# Substitutions in an antibody Fv against a Coat F domain-containing protein

The target is a Coat F domain-containing protein from Clostridia, or possibly one domain of it: MPLTQAELMQLRENLSSELLMIQKCGVYAAQCTDPQLKQLFSSLQQAHQRHYNTLMRHLGGQQLM

The starting Fv, numbered sequentially along each chain: VH: QVQLVESGGGLIQPGGSLRLSCAVSGFTLSNALMTWVRQAPGKGLEWVSVIFIAGNTNYADSVVGRFTISRDNSKNTLYLQMNSLRAEDTAVYYCASIESPDDGDDVFAYWGQGTLVTVSS VL: DIQMTQSPSTLSASVGDRVTITCRASQSIFNFLAWYQQKPGKAPKLLIYDASKLQSGVPSRFSGSGSGTEFTLTISSLQPDDFATYYCQQEKNILRITFGQGTKVDIK

In silico complex, binder last:
Amino acid sequence: MPLTQAELMQLRENLSSELLMIQKCGVYAAQCTDPQLKQLFSSLQQAHQRHYNTLMRHLGGQQLM
Amino acid sequence: QVQLVESGGGLIQPGGSLRLSCAVSGFTLSNALMTWVRQAPGKGLEWVSVIFIAGNTNYADSVVGRFTISRDNSKNTLYLQMNSLRAEDTAVYYCASIESPDDGDDVFAYWGQGTLVTVSS
Amino acid sequence: DIQMTQSPSTLSASVGDRVTITCRASQSIFNFLAWYQQKPGKAPKLLIYDASKLQSGVPSRFSGSGSGTEFTLTISSLQPDDFATYYCQQEKNILRITFGQGTKVDIK
């Protein structure tokens, strides 16, 4: 079943959100001095990267603007 | 039972064209991320191309502009159109469903047995 | 592109040996790494995914470990069926898939 235009828009918005979260969590982990919190942000980053890859299987790197 | 069967390989002169086919059974190929991977004789694995579920594509730098991945969903068949072939394109070509696993989902990594393309004068 | 480097390129081992193969990524790939086994004239066969998860039907003597940039495939007690070439593959960037160059495991 091909995706509707609304479904494509939601997928693009979700990809952009996941990419932003990957970037933010990476920055937070790098800036954080508490080891447990640093590990939490790194774990969150990995989870967001996995969600991004799941969505990317559909679109394959289309512009996310 | 999942099965991927490549065909269309053979001997071709440089500059020639060849279309490879990959007949898929056991799953609907348009629901999967599908790839071509090649292996030159005695060498390692080299990714060639990918087609994503929505139908957009990407290519290795060594083949971009010359090769086109496509699929025919009514025949459940993946294709690789190879144009302007060069000696360095000589390889066994595999079609594959290579997927990143995630937590809680089944992981499938299916490969065909390959088809040989020889580009020689 | 994410470059994947395996070591050693070849190794010789006897049945019963513990064999260790290393894969290094040029940037962090978290745990997004797969291991494949390939025998001459055959297609690659998936062994390990997510760095450490054993694919269905793969013997438990195979194990994977690591995260970030350093990964290890271990065969705890080498069997005759295990003489093959092994490849790692990063699964982080699915737009540009890359493999390690391979490690050939030969009989000593």
């Amino acid at each position: 079943m091909p995706l509707t235009q609304a479904e494509l828009m939601q997928l693009r918005e979700n990809l952009s959100s996941e990419l932003l979260m990957i970037q933010k969590c990476g920055v937070y982990a790098a800036q954080c001095t508490d080891p447990q919190l640093k590990q939490l942000f790194s774990s969150l980053q990995q989870a967001h990267q996995r969600h991004y890859n799941t969505l990317m299987r559909h679109l394959g790197g289309q512009q996310l603007m | 039972q999942v099965q991927l069967v490549e065909s269309g390989g053979g001997l071709i002169q440089p500059g020639g064209s060849l279309r490879l086919s990959c007949a898929v059974s056991g799953f609907t190929l348009s629901n999967a991320l599908m790839t071509w991977v090649r292996q030159a004789p005695g060498k390692g694995l080299e990714w060639v191309s990918v087609i994503f579920i929505a139908g957009n594509t990407n290519y290795a730098d060594s083949v971009v502009g010359r090769f086109t991945i496509s699929r025919d969903n009514s025949k459940n068949t993946l294709y690789l159109q190879m144009n302007s072939l060069r000696a360095e394109d000589t390889a066994v070509y595999y079609c594959a469903s290579i997927e990143s696993p995630d937590d809680g989902d089944d992981v499938f990594a299916y490969w065909g047995q390959g088809t040989l393309v020889t580009v020689s004068s | 592109d994410i470059q994947m480097t395996q070591s050693p390129s070849t190794l010789s081992a006897s049945v019963g040996d513990r064999v260790t193969i290393t894969c290094r990524a040029s940037q962090s790939i978290f745990n997004f790494l797969a291991w494949y086994q390939q025998k001459p004239g055959k297609a690659p066969k998936l062994l390990i995914y997510d760095a450490s998860k054993l694919q269905s039907g793969v013997p438990s003597r195979f194990s994977g470990s690591g995260s970030g940039t350093e990964f290890t495939l271990t065969i705890s007690s080498l069997q005759p069926d295990d003489f093959a070439t092994y490849y790692c593959q990063q699964e982080k960037n699915i737009l540009r898939i890359t493999f390690g160059q391979g490690t050939k495991v030969d009989i000593k």

All structures and binding changes here are computational predictions, and none has been checked by experiment.

## Light Asn31→Gly and light Ile94→Thr

Light Asn31 hydrogen-bonds to target Gln46 and Arg50, while light Ile94 rests against target Met56 and Arg57. Should we expect glycine and threonine in their places to boost binding?

No, expect a decline, so the starting design remains the running best. The mutant cannot be placed reliably on the target. Lost hydrogen bonds or reduced hydrophobic contact could be responsible.

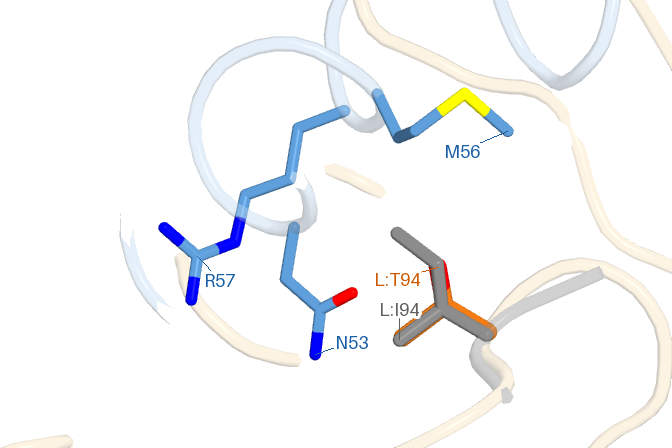
Light Ile94→Thr is laid onto the earlier pose, with the old side chain gray, the new one orange, and target Asn53, Met56 and Arg57 blue. The close-ups each come from a single predicted structure, whose polar contacts are dashed; the description keeps to bonds found in a majority of the models.

## Light Phe30→Met

Light Phe30 lies against Gln45, Gln46 and Gln49 on a target helix. Would methionine be a step backward?

No, it is a predicted step forward, and this mutant becomes the running best. Methionine touches the same glutamines, although target Gln46 loses its hydrogen bond to light Asn31 and its contact with light Phe32. A flexible side chain may fit among the glutamines better than a rigid ring.

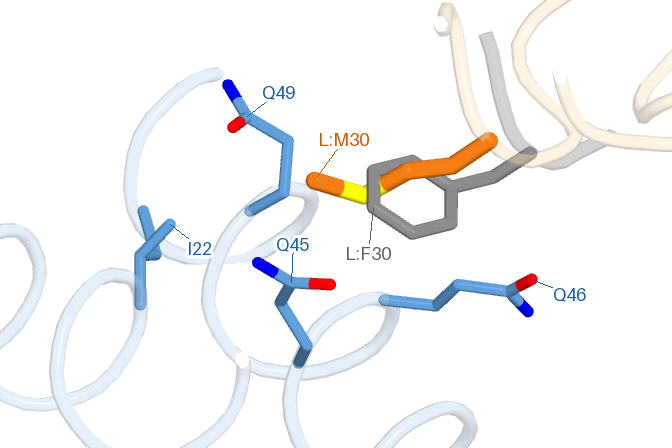
Light Phe30→Met is shown with target Ile22, Gln45, Gln46 and Gln49.

## Heavy Asn56→Phe

Heavy Asn56 hydrogen-bonds to the backbone of target Leu59. True or false: phenylalanine here strengthens binding?

False; predicted binding is essentially unchanged, and the running best stands. The ring meets target Leu59, Gln62 and Gln63, but the hydrogen bond goes and heavy Ala54 loses touch with target Leu59. The gains and losses may cancel.

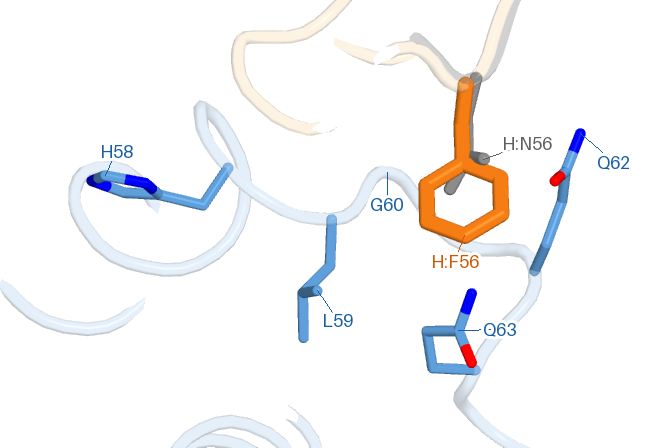
Heavy Asn56→Phe appears beside target Leu59, Gln62 and Gln63.

## Light Leu95→Asn

Light Leu95 sits against target Met56, Gly60 and Gly61. Which way does binding move with asparagine?

Downward, by prediction, so leucine stays. No dependable pose emerges. Glycines leave the target backbone exposed, and in this version of the antibody a polar amide may cover that patch less well than leucine.

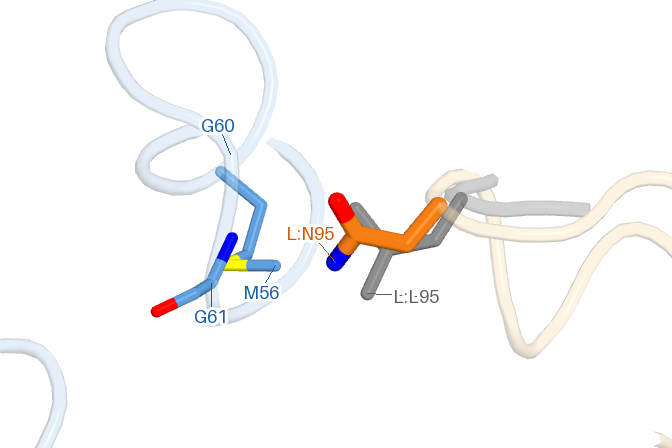
Light Leu95→Asn is shown with target Met56, Gly60 and Gly61.

## Light Asp50→Tyr

Light Asp50 forms a salt bridge with target Arg50. What affinity change is expected with tyrosine?

None to speak of, and the running best keeps aspartate. Tyrosine lies against target Arg50 and light Phe32 regains target Gln46, while heavy Ala54 parts from target Leu59. Aromatic rings can pair well with arginine, which may offset the lost charge attraction.

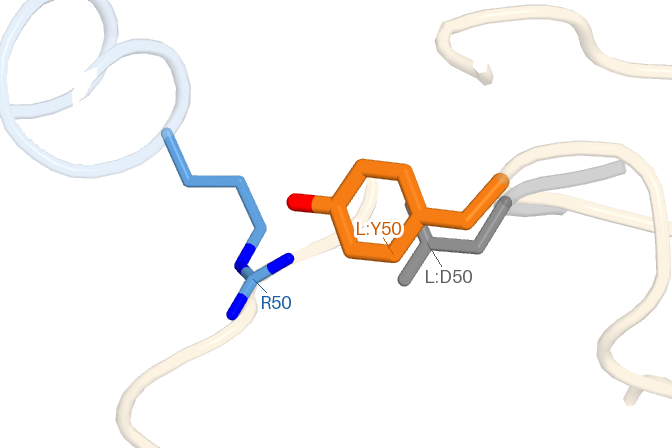
Light Asp50→Tyr appears beside target Arg50.

## Light Met30→Gly

Light Met30 covers target Gln45, Gln46 and Gln49. Should we expect glycine to boost binding?

No, expect a steep decline; methionine stays. The mutant has no trustworthy pose. Glycine removes the side chain and loosens the backbone, so this site probably needs the bulk that both phenylalanine and methionine supply.

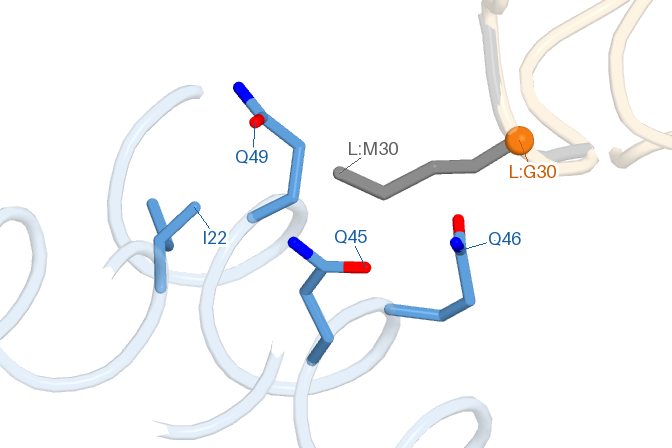
Light Met30→Gly is shown with target Ile22, Gln45, Gln46 and Gln49.

## Heavy Ile53→Thr, Ser100→Thr and Asp103→Gly, with light Ile94→Leu

Heavy Ile53 touches target Arg57 and His58 and shares a backbone hydrogen bond with that arginine. Heavy Ser100 grazes target Asn53 and Arg57, heavy Asp103 has no lasting contact, and light Ile94 meets target Met56 and Arg57. Would these substitutions together be a step backward?

Yes, predicted binding worsens greatly, and none is kept. With the pose uncertain and several residues changed at once, we cannot single out a cause.

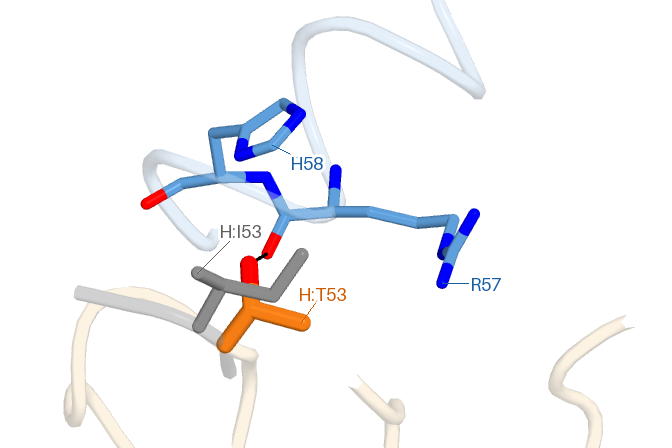
Heavy Ile53→Thr appears with target Arg57 and His58.

## Heavy Phe52→Gln and Asn58→Gln, with light Phe32→Ser and Asp50→Trp

Heavy Phe52 rests on target Arg57, Leu59 and Gly60, and heavy Asn58 brushes target Gln62. Light Phe32 contacts target Gln49 and Arg50, and light Asp50 pairs with that arginine. True or false: this combination strengthens binding?

False; modelled binding gets far weaker, and the running best is unchanged. No convincing complex emerges. Removing both phenylalanine rings is a plausible cause, though no substitution is tested alone here.

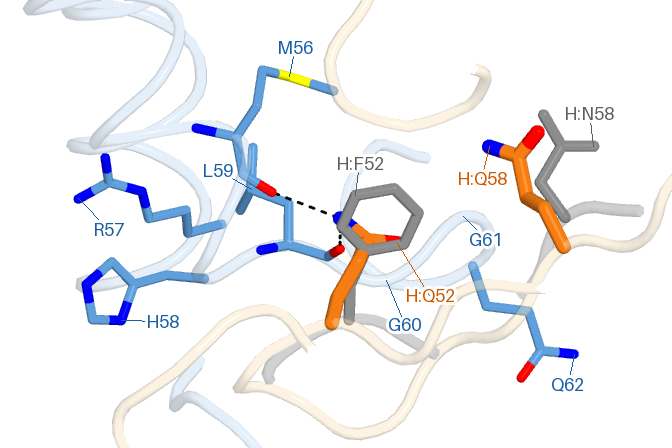
Heavy Phe52→Gln and Asn58→Gln are shown with the target stretch from Met56 to Gln62.

## Light Phe32→Tyr

Light Phe32 leans on target Gln49 and Arg50, and tyrosine adds a hydroxyl to its ring. Which way does binding move?

Sharply downward in the prediction, so phenylalanine stays. There is no reliable pose to inspect, but the site may lack either room or a hydrogen-bond partner for the hydroxyl.

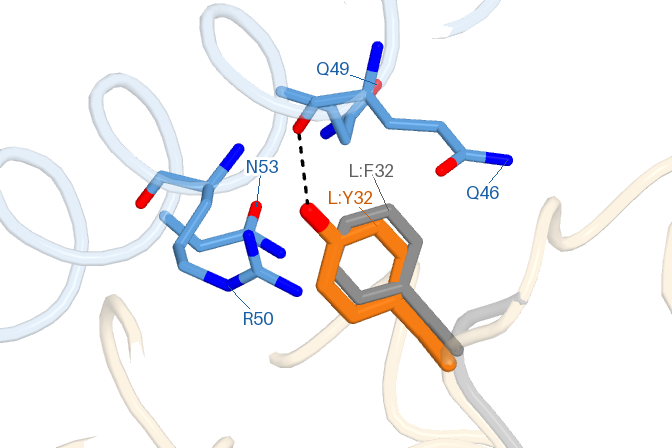
Light Phe32→Tyr appears among target Gln46, Gln49, Arg50 and Asn53.

## Heavy Ile53→Leu and light Lys92→Ile

Heavy Ile53 contacts target Arg57 and His58, bonding backbone to backbone with the former. Light Lys92 touches target Gln49, and its backbone hydrogen-bonds to target Asn53. What is the expected affinity change for this pair?

An increase is predicted, and both substitutions enter the running best. The new residues keep the same partners, while heavy Ala54 loses contact with target Leu59. These contacts do not explain the gain, and neither substitution can claim it alone.

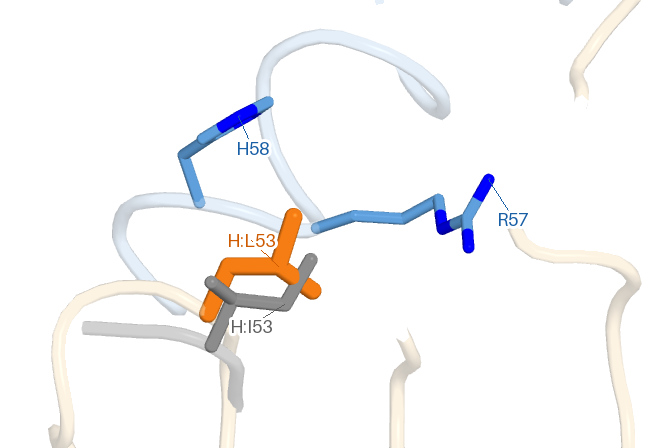
Heavy Ile53→Leu is shown with target Arg57 and His58.

## Light Phe32→Lys

The ring of light Phe32 lies against target Gln49 and Arg50. Should we expect lysine to boost binding?

No, expect a large decline, which leaves the running best as it is. The mutant finds no dependable pose. Lysine removes the flat surface and probably brings a positive charge close to target Arg50.

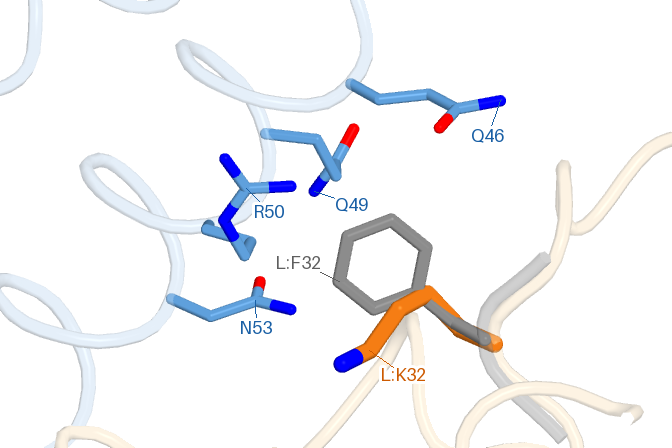
Light Phe32→Lys appears among target Gln46, Gln49, Arg50 and Asn53.

## Heavy Asp105→Pro

Heavy Asp105, in the CDR-H3 loop, makes no persistent contact with the target. Would proline be a step backward?

No, the prediction is a step forward, and proline joins the running best. Its backbone hydrogen-bonds to target Arg57, the backbone of heavy Gly104 bonds to target Arg50 and Arg57, and heavy Asp102 settles against target Thr54. Proline restricts backbone motion and may hold the loop in a shape that suits the arginines.

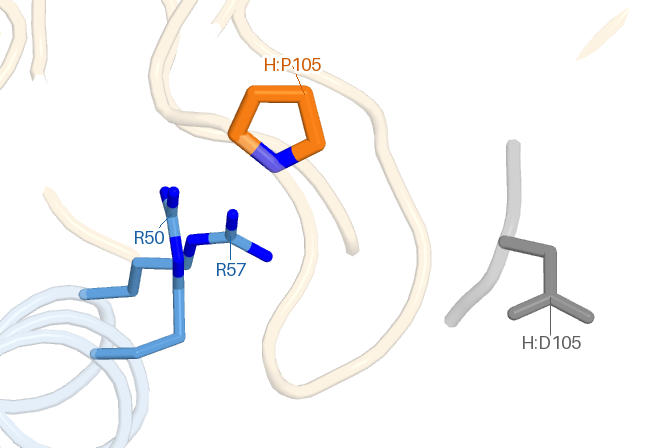
Heavy Asp105→Pro is shown with target Arg50 and Arg57, the old binder laid onto the new pose.

## Heavy Asp103→Phe

Heavy Asp103 now touches target Arg50 and hydrogen-bonds to target Thr54 through both backbone and side chain. True or false: phenylalanine strengthens binding?

False; computed binding gets weaker, and aspartate stays. The ring meets target Arg50 and Asn53, but only the backbone bond to target Thr54 survives. Heavy Gly104 loses its bonds to the arginines and heavy Asp102 leaves target Thr54. In this setting, those losses seem to outweigh a new salt bridge from heavy Glu99 to target Arg57.

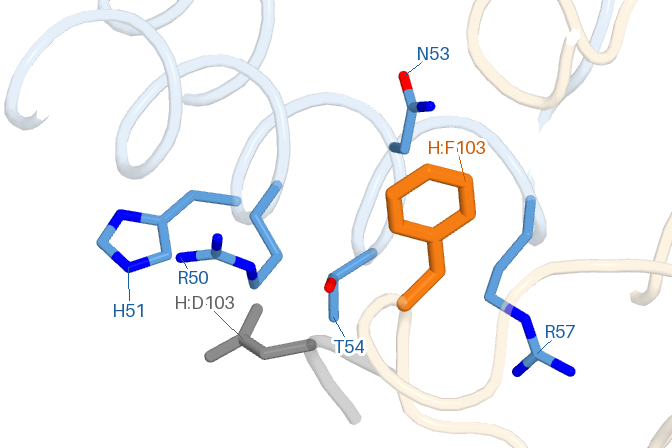
Heavy Asp103→Phe appears with target Arg50, His51, Asn53, Thr54 and Arg57.

## Light Asn31→Leu

Light Asn31 rests against target Gln46. Which way does binding move with leucine?

Nowhere; the prediction stays about flat, and the running best keeps asparagine. Leucine touches the same glutamine, suggesting that the amide adds little here that a similarly sized side chain cannot.

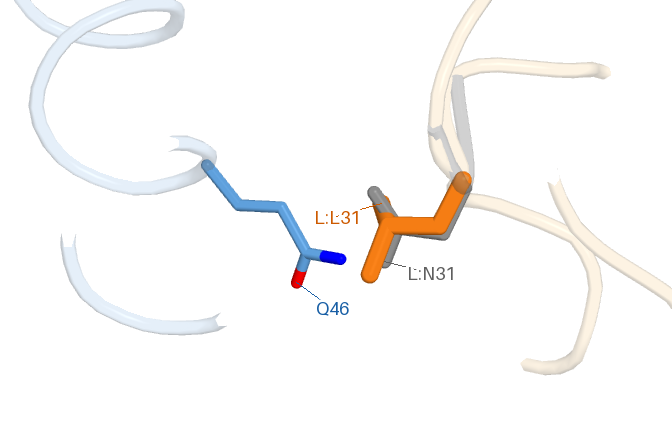
Light Asn31→Leu is shown beside target Gln46.

## Heavy Leu53→Glu and heavy Asp102→His

Heavy Leu53 lies on target Arg57 and His58, with a backbone hydrogen bond to the arginine, and heavy Asp102 touches target Thr54. What affinity change should we expect from this pair?

A decrease is predicted, so neither is kept. Glutamate forms a salt bridge with target Arg57, which histidine only grazes. Meanwhile, backbone bonds from heavy positions 53, 54 and 104 disappear, as does a salt bridge between light Glu91 and target Arg50. The new charge pair apparently cannot repay that disruption, whichever substitution causes it.

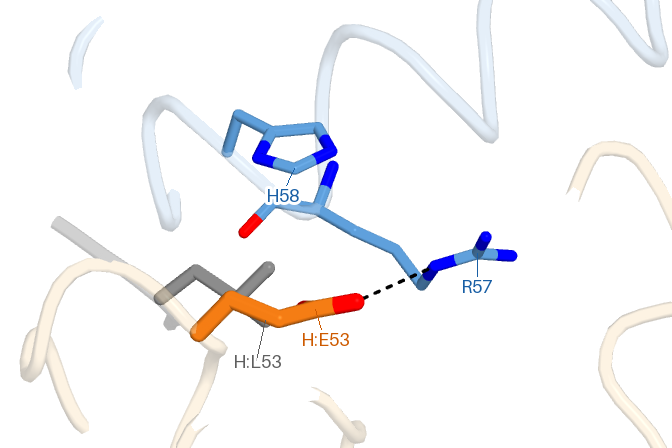
Heavy Leu53→Glu appears with target Arg57 and His58.

## Light Phe32→Val

In the running best, light Phe32 contacts target Gln46, Gln49 and Arg50. Should we expect valine to boost binding?

No, expect a severe decline; phenylalanine stays. The pose is unresolved, but valine is probably too short to cover this surface. Taken with tyrosine and lysine, it suggests a need for both the shape and the nonpolar character of phenylalanine.

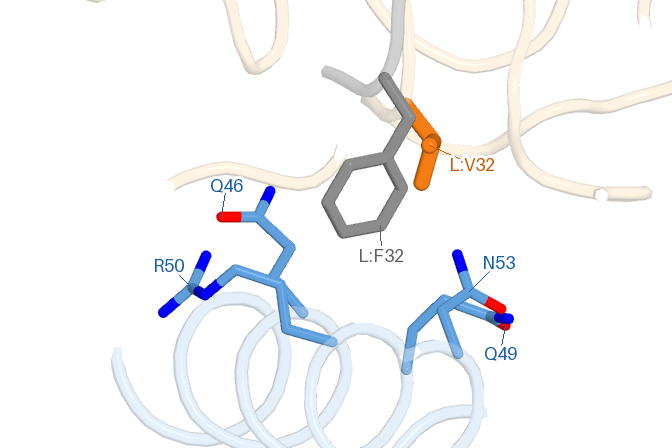
Light Phe32→Val is shown among target Gln46, Gln49, Arg50 and Asn53.

## Light Glu91→Val

Light Glu91 forms a salt bridge with target Arg50, and its backbone hydrogen-bonds to target Asn53. Would valine be a step backward?

Yes, predicted binding worsens, and the running best holds. The backbone bond survives, but the salt bridge goes, heavy Asp102 leaves target Thr54, and light Phe32 leaves target Gln46. A branched, nonpolar side chain may sit poorly in these polar surroundings.

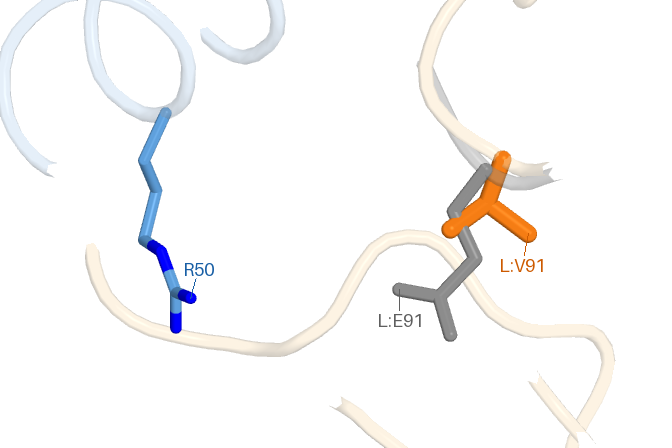
Light Glu91→Val appears beside target Arg50.

## Heavy Asn56→Phe and Asp103→Phe, with light Glu91→Ser and Leu95→Asn

Heavy Asn56 bonds to the backbone of target Leu59 and touches target Gln62, while heavy Asp103 engages target Arg50 and Thr54. Light Glu91 bonds to target Arg50 and Asn53, and light Leu95 covers target Met56, Gly60 and Gly61. True or false: changing them together strengthens binding?

True, predicted binding improves, and this mutant becomes the running best. Heavy Phe56 reaches target Leu8, Leu59 and Gln63, and heavy Phe103 lies on target Arg50, His51 and Thr54. Light Ser91 keeps the backbone bond to target Asn53. Light Asn95 touches target Gly60 and bonds to the backbone of target Gly61, while heavy Asn58 gains a hydrogen bond to target Gln62.

Alone in earlier designs, heavy Asn56→Phe is neutral, while heavy Asp103→Phe and light Leu95→Asn each do worse. Their effects probably depend on the surrounding residues, and no single substitution earns the credit.

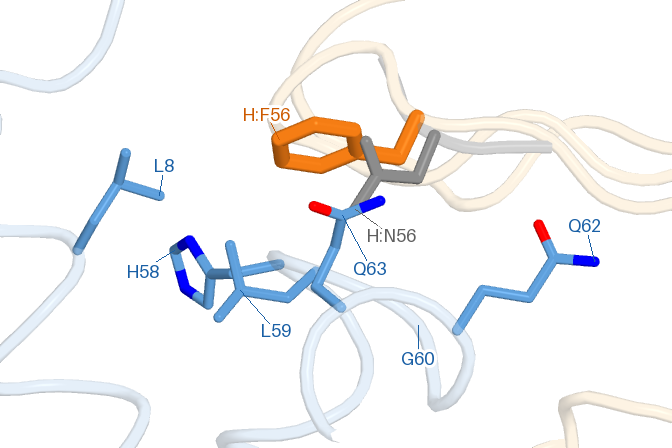
Heavy Asn56→Phe is shown with target Leu8, Leu59, Gln62 and Gln63.

## The resulting design

That mutant is the best overall, predicted to bind far better than the start. It carries heavy Ile53→Leu, Asn56→Phe, Asp103→Phe and Asp105→Pro, with light Phe30→Met, Glu91→Ser, Lys92→Ile and Leu95→Asn.

Its sequence: VH: QVQLVESGGGLIQPGGSLRLSCAVSGFTLSNALMTWVRQAPGKGLEWVSVIFLAGFTNYADSVVGRFTISRDNSKNTLYLQMNSLRAEDTAVYYCASIESPDFGPDVFAYWGQGTLVTVSS VL: DIQMTQSPSTLSASVGDRVTITCRASQSIMNFLAWYQQKPGKAPKLLIYDASKLQSGVPSRFSGSGSGTEFTLTISSLQPDDFATYYCQQSININRITFGQGTKVDIK

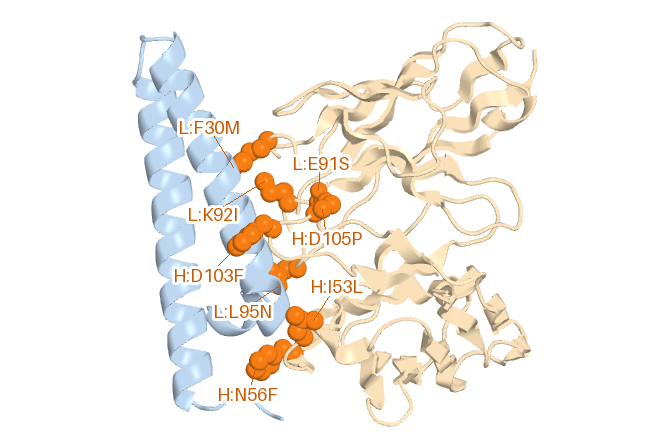
The whole final complex has the target in pale blue, the binder in pale orange, and side chains that differ from the start as orange spheres.

## What does this target want from a binder?

The predictions favor surrounding target Arg57 with both nonpolar and polar partners. Heavy Leu33, Phe52 and Leu53 and light Ile94 lie against it, heavy Asp106 pairs with its charge, and the CDR-H3 backbone hydrogen-bonds to it, perhaps helped by proline at heavy 105. Backbone bonds from heavy 53 and 54 to target Arg57 and His58 also look worth preserving.

Along target Gln45 to Arg50, they favor flexible bulk such as methionine at light 30 and, most clearly, phenylalanine at light 32. Light 50 accepts aspartate or tyrosine, and light 31 asparagine or leucine. The backbones of light 91 and 92 hold target Asn53. Phenylalanines at heavy 56 and 103, with small polar residues at light 91 and 95, are supported only as a set.

The predictions argue against glycine at light 30, valine at light 91, and even a conservative replacement of light Phe32. They also caution against assuming that a new salt bridge will help, or that a substitution will behave in combination as it does alone.